Student: The target is thioredoxin from Penicillium: MTIIAIESKADFTSKILSTTDLVVLDCWATWCGPCKAIEPKLEEFSAAFSQVKFYKLNVDDPAVADVVQELNVRAMPTVMFFEKGEKVTEIVGADLHGIERGIQALVATLV
The starting binder is a nanobody, numbered sequentially along its chain: QVQLVESGGGLVQAGGSLRLSCTASGRGFEIYVMAWFRQAPGKERDRVSAIRWSDGSTWYHDSVKGRFTISRDNAKNTVYLQMNSLKPEDTAVYYCAALARSRRERGIEYYYWGQGTQVTVSS

The predicted pose of the binder on its target:
């Protein structure tokens, strides 16, 4: 699985809000060291947890400035978890163990 | 905590120039990026320019390239935005932002924001 960039508000709505998917959203900033540090492991998770859709949101991208403001992203990295269009939790910082537990909890909702 | 104080906004005629400055203050933090954003009425907040603190690398939004110059004074934790050839479309509240880390924390970087300074460009 490849982590797909969210490129607009319309894209955010269709892929994350108007869906029944389980979603992980990686909020990152340009020149953010900890954001880059977790990226390889997030790619591994995207392949290992194929029942979950993985997206990324560049908080410095003007095309998604409205999404960033709506989500109130202030700390990086922030990994947000969505179920059926609703944010259920988030992990703030380069906490790979917390992120993995969050993904596992999300998958557990599939029964 | 990082506090950011902007100055230099105001009213200017089209074609004119303004120089914004922003000083970061506080203890126990490390700055990685300083940036200028702007928000015009009815529009989303856009990143105008940024400078990486470690090596001085710069970034500019296409709408300001060739007219605006970001620079820094590392010793004073201060960033500047020289705005030349101003247009009415540049009218906005300009916000200073810093991407910074508390020295007590690892693996988390925060955006800190100033209060904003109004820039108005009359035709």
């Amino acid at each position: 699985m490849t982590i797909i960039a969210i490129e607009s508000k319309a894209d955010f709505t269709s892929k994350i809000l108007s869906t029944t998917d389980l979603v992980v959203l990686d909020c990152w900033a340009t020149w953010c060291g900890p954001c880059k540090a977790i990226e390889p492991k997030l790619e591994e998770f995207s392949a290992a947890f194929s029942q979950v859709k993985f997206y990324k949101l560049n908080v410095d991208d003007p095309a998604v400035a409205d999404v960033v403001q709506e989500l109130n992203v202030r700390a990086m990295p922030t990994v947000m978890f969505f179920e059926k269009g609703e944010k259920v939790t988030e992990i703030v910082g380069a906490d790979l163990h917390g992120i993995e537990r969050g993904i596992q909890a999300l998958v557990a909702t599939l029964v | 905590q990082v506090q950011l104080v902007e100055s230099g906004g105001g009213l200017v005629q089209a074609g004119g120039s303004l120089r914004l400055s922003c000083t970061a203050s506080g203890r126990g933090f490390e700055i990685y990026v300083m940036a200028w954003f702007r928000q015009a009425p009815g529009k989303e907040r856009d990143r105008v320019s940024a400078i990486r603190w470690s090596d001085g690398s710069t970034w500019y939004h296409d709408s300001v390239k060739g007219r605006f110059t970001i620079s820094r004074d590392n010793a004073k934790n201060t960033v500047y935005l020289q705005m030349n050839s101003l247009k009415p479309e540049d009218t906005a509240v300009y916000y200073c932002a810093a991407l910074a880390r508390s020295r007590r924390e690892r693996g988390i970087e925060y955006y800190y924001w100033g209060q904003g300074t109004q820039v108005t460009v009359s035709s």
Where do they meet?

Tutor: Around the target's active-site stretch, Trp31 to Pro34, and the neighbouring segments Val59 to Pro62, Arg74 to Met76 and Val92 to Ala94. The binder's CDR1 and CDR2 face Trp31, its CDR3 runs past Met76, and its framework approaches Asp60. All structures and binding changes here are computed, with none measured in the lab.

Student: Is binding predicted to increase, decrease or stay unchanged with R52F?

Tutor: It decreases sharply. The binder's Arg52, in CDR2, rests against target Trp31, possibly in a cation–π interaction. Phenylalanine could in principle stack there, but the variant has no reliable pose, so an aromatic ring alone seems insufficient.

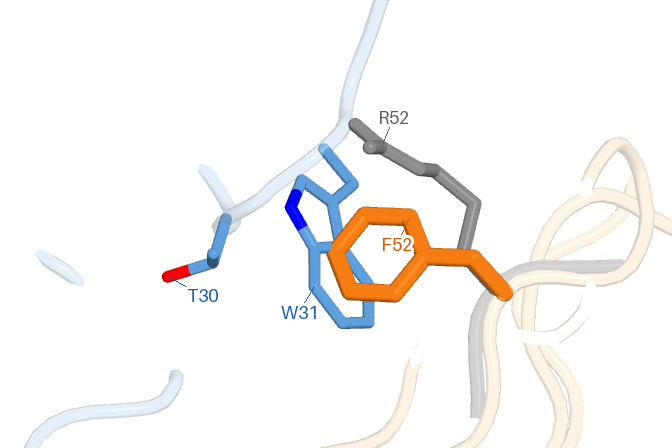
R52F overlaid on the earlier pose near target Thr30 and Trp31, with the old side chain gray, the new one orange and target residues blue. The close-ups each come from a single predicted structure, whose polar contacts are dashed; the description keeps to bonds found in a majority of the models.

Student: Is the Y110Q variant expected to out-bind the running best?

Tutor: No, it falls far short. Tyr110 in the binder's CDR3 covers target Ala75. With glutamine, the complex becomes uncertain, perhaps because this smaller, polar side chain covers the alanine poorly.

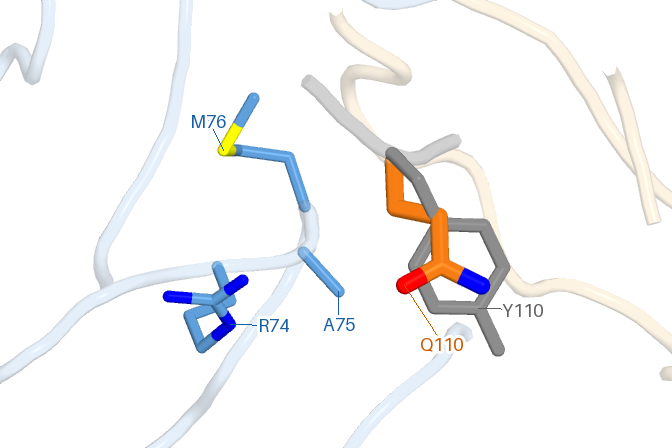
Y110Q beside target Arg74, Ala75 and Met76.

Student: Is I108R a favourable mutation in the predictions?

Tutor: No, strongly unfavourable. The binder's Ile108, also in CDR3, lies against target Val92 and Gly93. Arginine yields no dependable pose, plausibly because it puts a charge where a compact hydrocarbon fits.

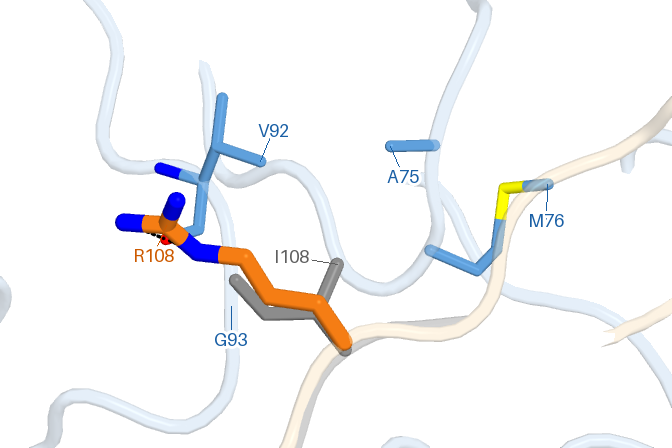
I108R with target Ala75, Met76, Val92 and Gly93.

Student: Is the R52Y variant predicted to bind more tightly or more loosely than the running best?

Tutor: Much more loosely. Tyrosine replaces the binder arginine touching target Trp31, and the placement becomes unreliable. Adding a hydroxyl to the ring does not rescue what phenylalanine loses.

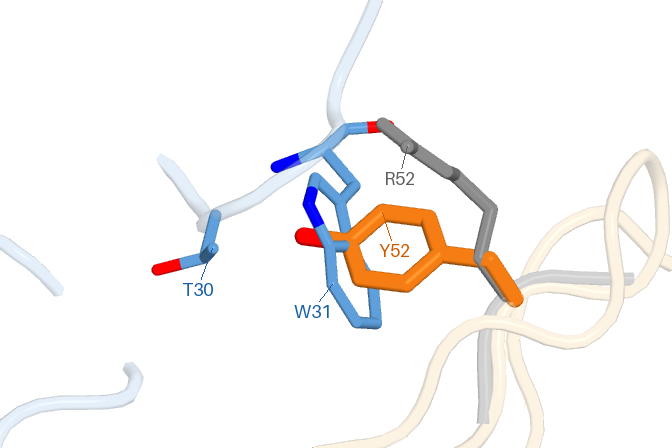
R52Y superimposed on the earlier pose, by target Thr30 and Trp31.

Student: If we swap in Y110F, does the modelled hold on the target change?

Tutor: Yes, it weakens greatly. The binder's Phe110 still touches target Ala75, and a like-charge approach between binder Glu44 and target Asp66 even disappears. These contacts don't explain the loss, though the missing hydroxyl suggests that a polar tip matters.

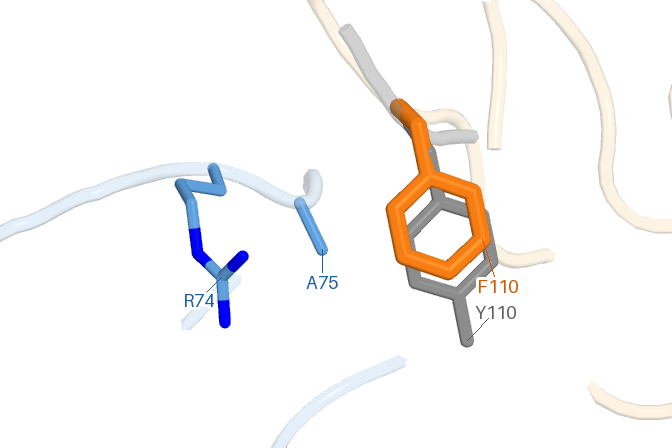
Y110F next to target Arg74 and Ala75.

Student: Does Y111I compromise predicted binding?

Tutor: Yes, severely. Tyr111 in the binder's CDR3 nestles against target Val59, Asp60 and Met76, hydrogen-bonds to Asp60, and pairs its backbone with that of Arg74. Isoleucine gives no credible pose, probably because it lacks both the reach and the hydroxyl.

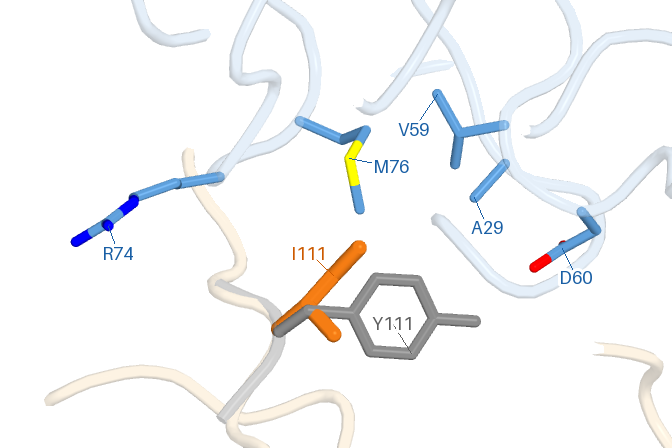
Y111I among target Ala29, Val59, Asp60, Arg74 and Met76.

Student: How would you classify the computed effect of L99V on binding?

Tutor: As a large decrease. The binder's Leu99, in CDR3, contacts target Cys32. Valine is also hydrophobic, but it is shorter and branches nearer the backbone. It may not reach the cysteine, and no clear binding mode remains.

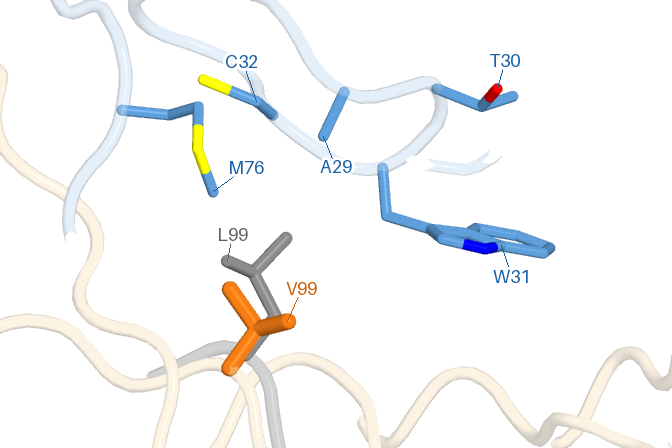
L99V near target Trp31, Cys32 and Met76.

Student: Can the Y110R variant beat the running best in predicted binding?

Tutor: Yes, it can, and the mutation carries forward. The binder's Arg110 keeps the contact with target Ala75. Binder Glu44 no longer crowds target Asp66, while binder Tyr111 gives up its Val59 contact and its backbone bond to Arg74 on the target.

The Glu44 relief also occurs with phenylalanine, so it cannot be the whole explanation. Like tyrosine, arginine offers a long body and a polar tip, which may suit this spot better than shorter glutamine or nonpolar phenylalanine.

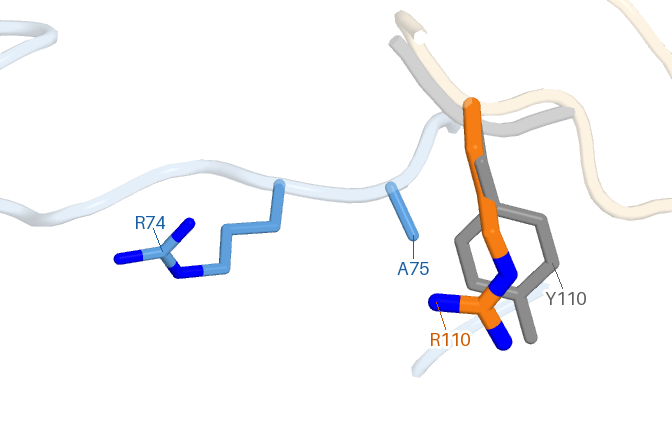
Y110R alongside target Arg74 and Ala75.

Student: With Arg110 in the binder, is Y111F expected to help binding?

Tutor: No, it does serious harm. The binder's Tyr111 still touches target Asp60 and Met76 and hydrogen-bonds to Asp60. Removing only its hydroxyl leaves the pose unresolved. Together with isoleucine, this points to that hydrogen bond as an anchor.

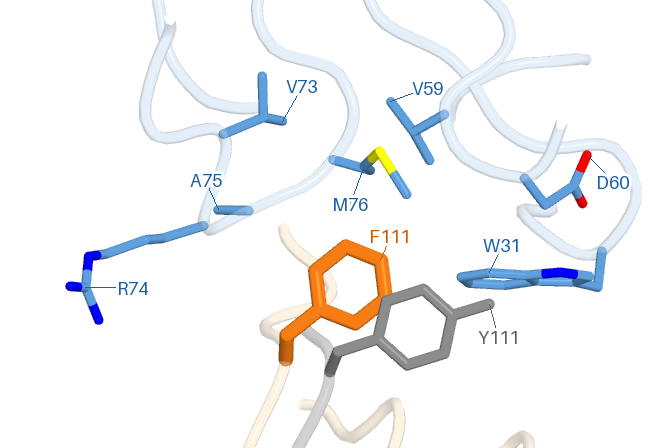
Y111F with target residues including Trp31, Asp60 and Met76.

Student: Is the G107D variant a tighter or a looser binder in the predictions?

Tutor: Looser. Gly107 in the binder's CDR3 makes a backbone hydrogen bond with target Ala94. Aspartate keeps it, leans on Ala94 and adds a bond to its backbone. Binder Ile108 also gains contact with target Ala75, and binder Glu109 bonds to the backbone of target Gly33.

So extra contacts need not mean a better design. The cost may lie in shielding a charge from water or losing glycine's flexibility.

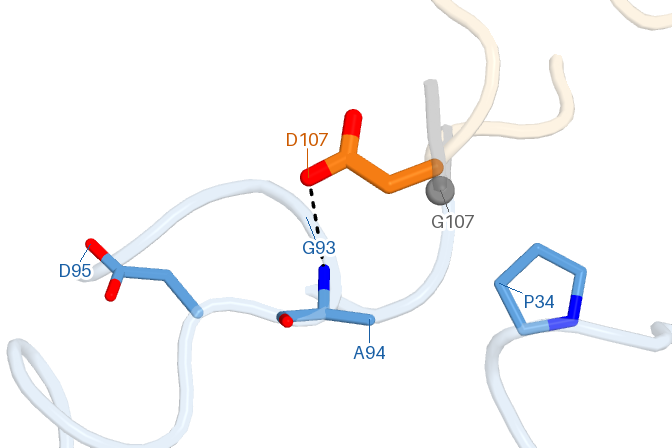
G107D near target Pro34, Gly93, Ala94 and Asp95.

Student: With V33I swapped in, is the binder predicted to hold on any differently?

Tutor: Yes, it loses much of its hold. Val33 in the binder's CDR1 sits against target Trp31. Isoleucine adds just one carbon, yet no trustworthy pose emerges, which suggests little spare room.

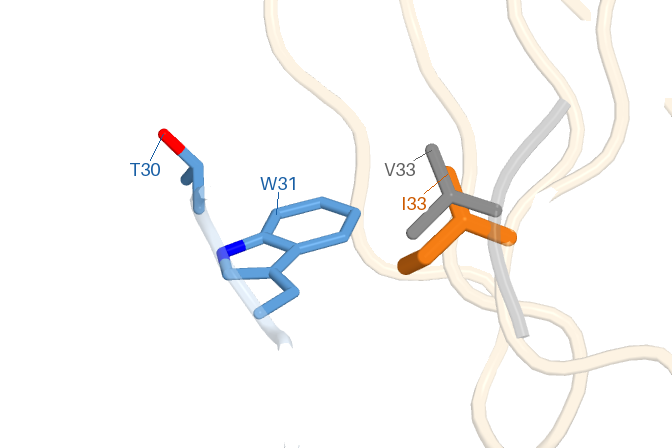
V33I beside target Thr30 and Trp31.

Student: Does R52A compromise modelled binding relative to the running best?

Tutor: Yes, it does. The binder's Ala52 still touches target Trp31, and the setback is milder than phenylalanine or tyrosine causes in the starting design. A methyl group probably fits easily but covers less of the tryptophan than arginine does.

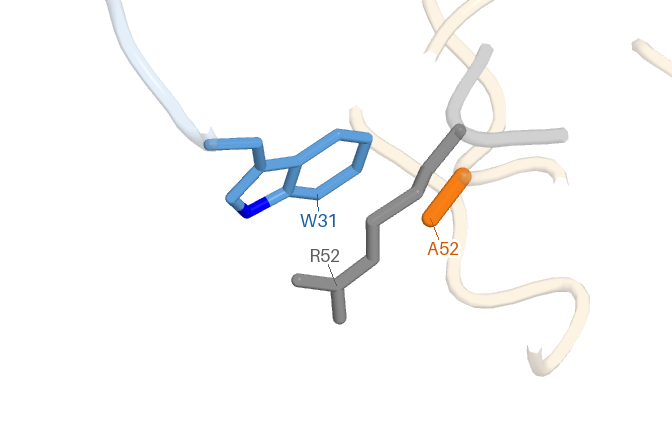
R52A next to target Trp31.

Student: Does E109L raise predicted binding, lower it or leave it unchanged?

Tutor: It lowers it greatly. Glu109 in the binder's CDR3 lies against target Cys32 and Pro34 and makes a backbone bond with Met76. With leucine, the arrangement is no longer well defined. Glutamate may suit the start of the target's active-site helix, where exposed backbone NH groups welcome a negative charge.

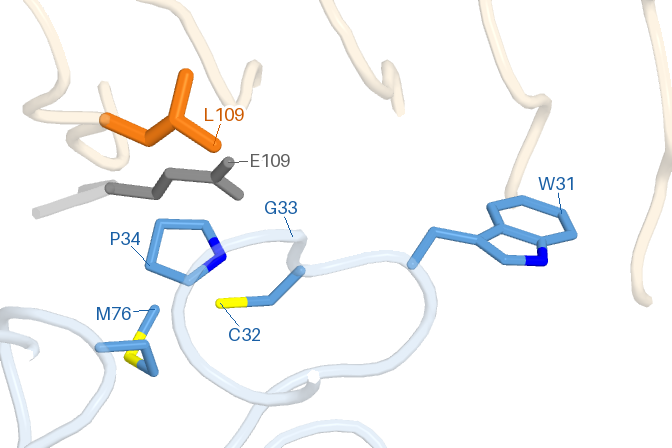
E109L laid over the earlier pose, near target Cys32, Gly33, Pro34 and Met76.

Student: Could the R52W variant out-bind the running best in the predictions?

Tutor: Yes, and it is kept alongside Y110R. The binder's Trp52 takes over the contact with target Trp31. Binder Ala35 and Phe37 now touch Trp31 too, and Phe37 also meets target Asp60. Meanwhile, binder Ser57 leaves Trp31, and binder Arg47 loses its salt bridge to Asp60.

The broad indole may seat the target's tryptophan in a way that alanine and the single rings cannot. Those rings were tried without Arg110, however, so the comparison is imperfect.

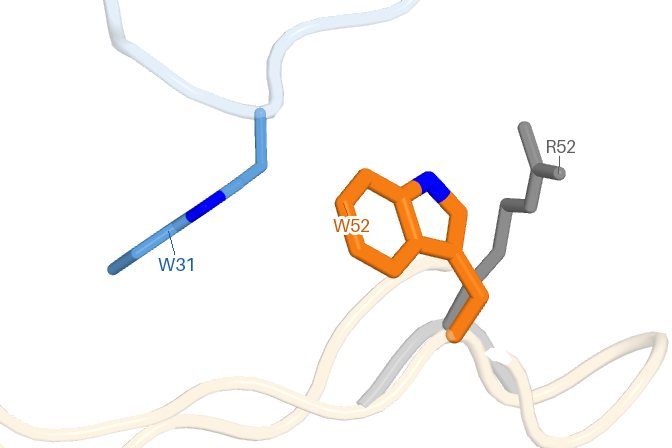
R52W at target Trp31, with the old binder overlaid on the new pose.

Student: Do the predictions rate V33A as favourable?

Tutor: No, highly unfavourable. Trimming the binder's Val33 removes methyl groups facing target Trp31, and the binder can no longer be placed with confidence. Since isoleucine also fares badly, this position seems to need valine's particular size.

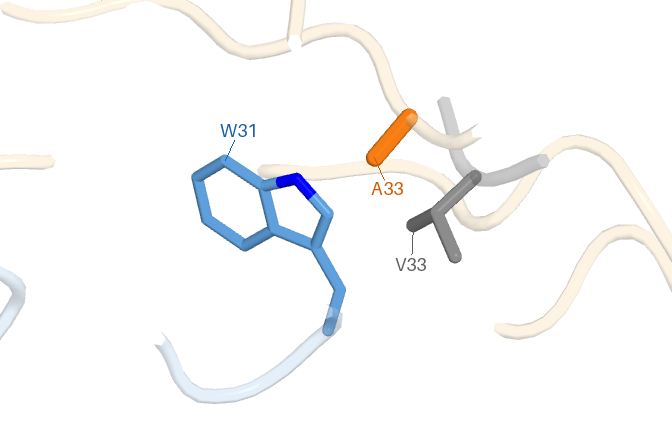
V33A facing target Trp31.

Student: Compared with the running best, should we expect the A50R variant to be tighter or looser?

Tutor: Far looser, as predicted. Ala50 in the binder's CDR2 directly touches target Trp31. Arginine produces no convincing pose, probably because its long, charged side chain crowds the space the tryptophan occupies.

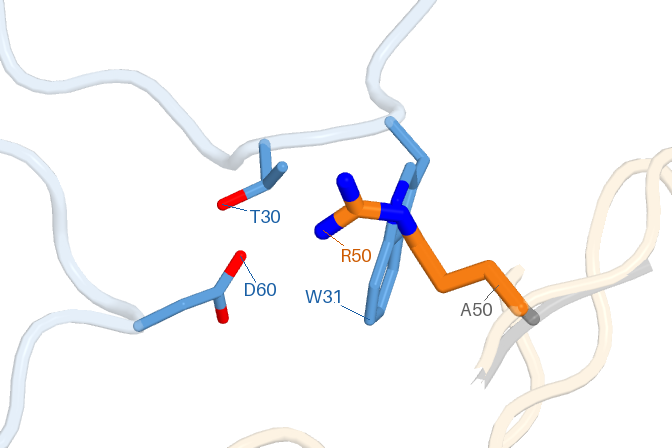
A50R placed on the earlier pose, with target Thr30, Trp31 and Asp60.

Student: Which design comes out best overall?

Tutor: The R52W/Y110R design, which has a confidently modelled interface and is predicted to bind far better than the start: QVQLVESGGGLVQAGGSLRLSCTASGRGFEIYVMAWFRQAPGKERDRVSAIWWSDGSTWYHDSVKGRFTISRDNAKNTVYLQMNSLKPEDTAVYYCAALARSRRERGIERYYWGQGTQVTVSS

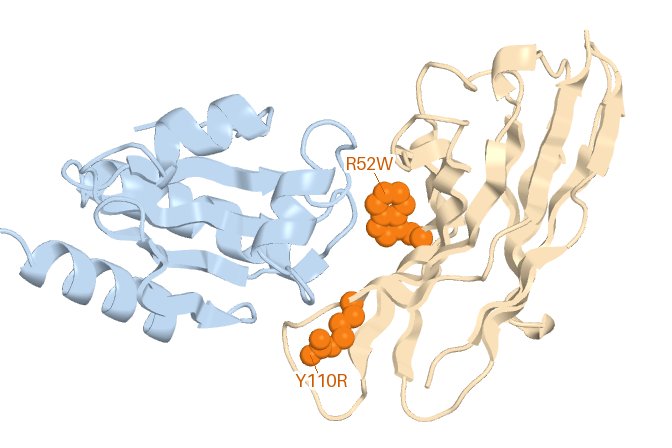
The final complex, with the target pale blue, the binder pale orange and the R52W/Y110R side chains as orange spheres.

Student: So what does this target want from a binder?

Tutor: The predictions favour a snug, largely hydrophobic pocket around target Trp31. On the binder, that means valine at 33, a small alanine at 50, a broad tryptophan at 52, and leucine at 99 reaching Cys32 as well.

Along the binder's CDR3, they favour Gly107 and Glu109 making backbone bonds to target Ala94 and Met76, and hydrophobic Ile108 against target Val92 and Gly93. They also prefer a long, polar-tipped Arg110 over target Ala75, and the hydroxyl of Tyr111 bonded to target Asp60.

On the binder, they argue against resizing Val33, shortening Leu99, placing phenylalanine or tyrosine at 52, introducing charge at 50, 107 or 108, and removing the polar groups at 109, 110 or 111.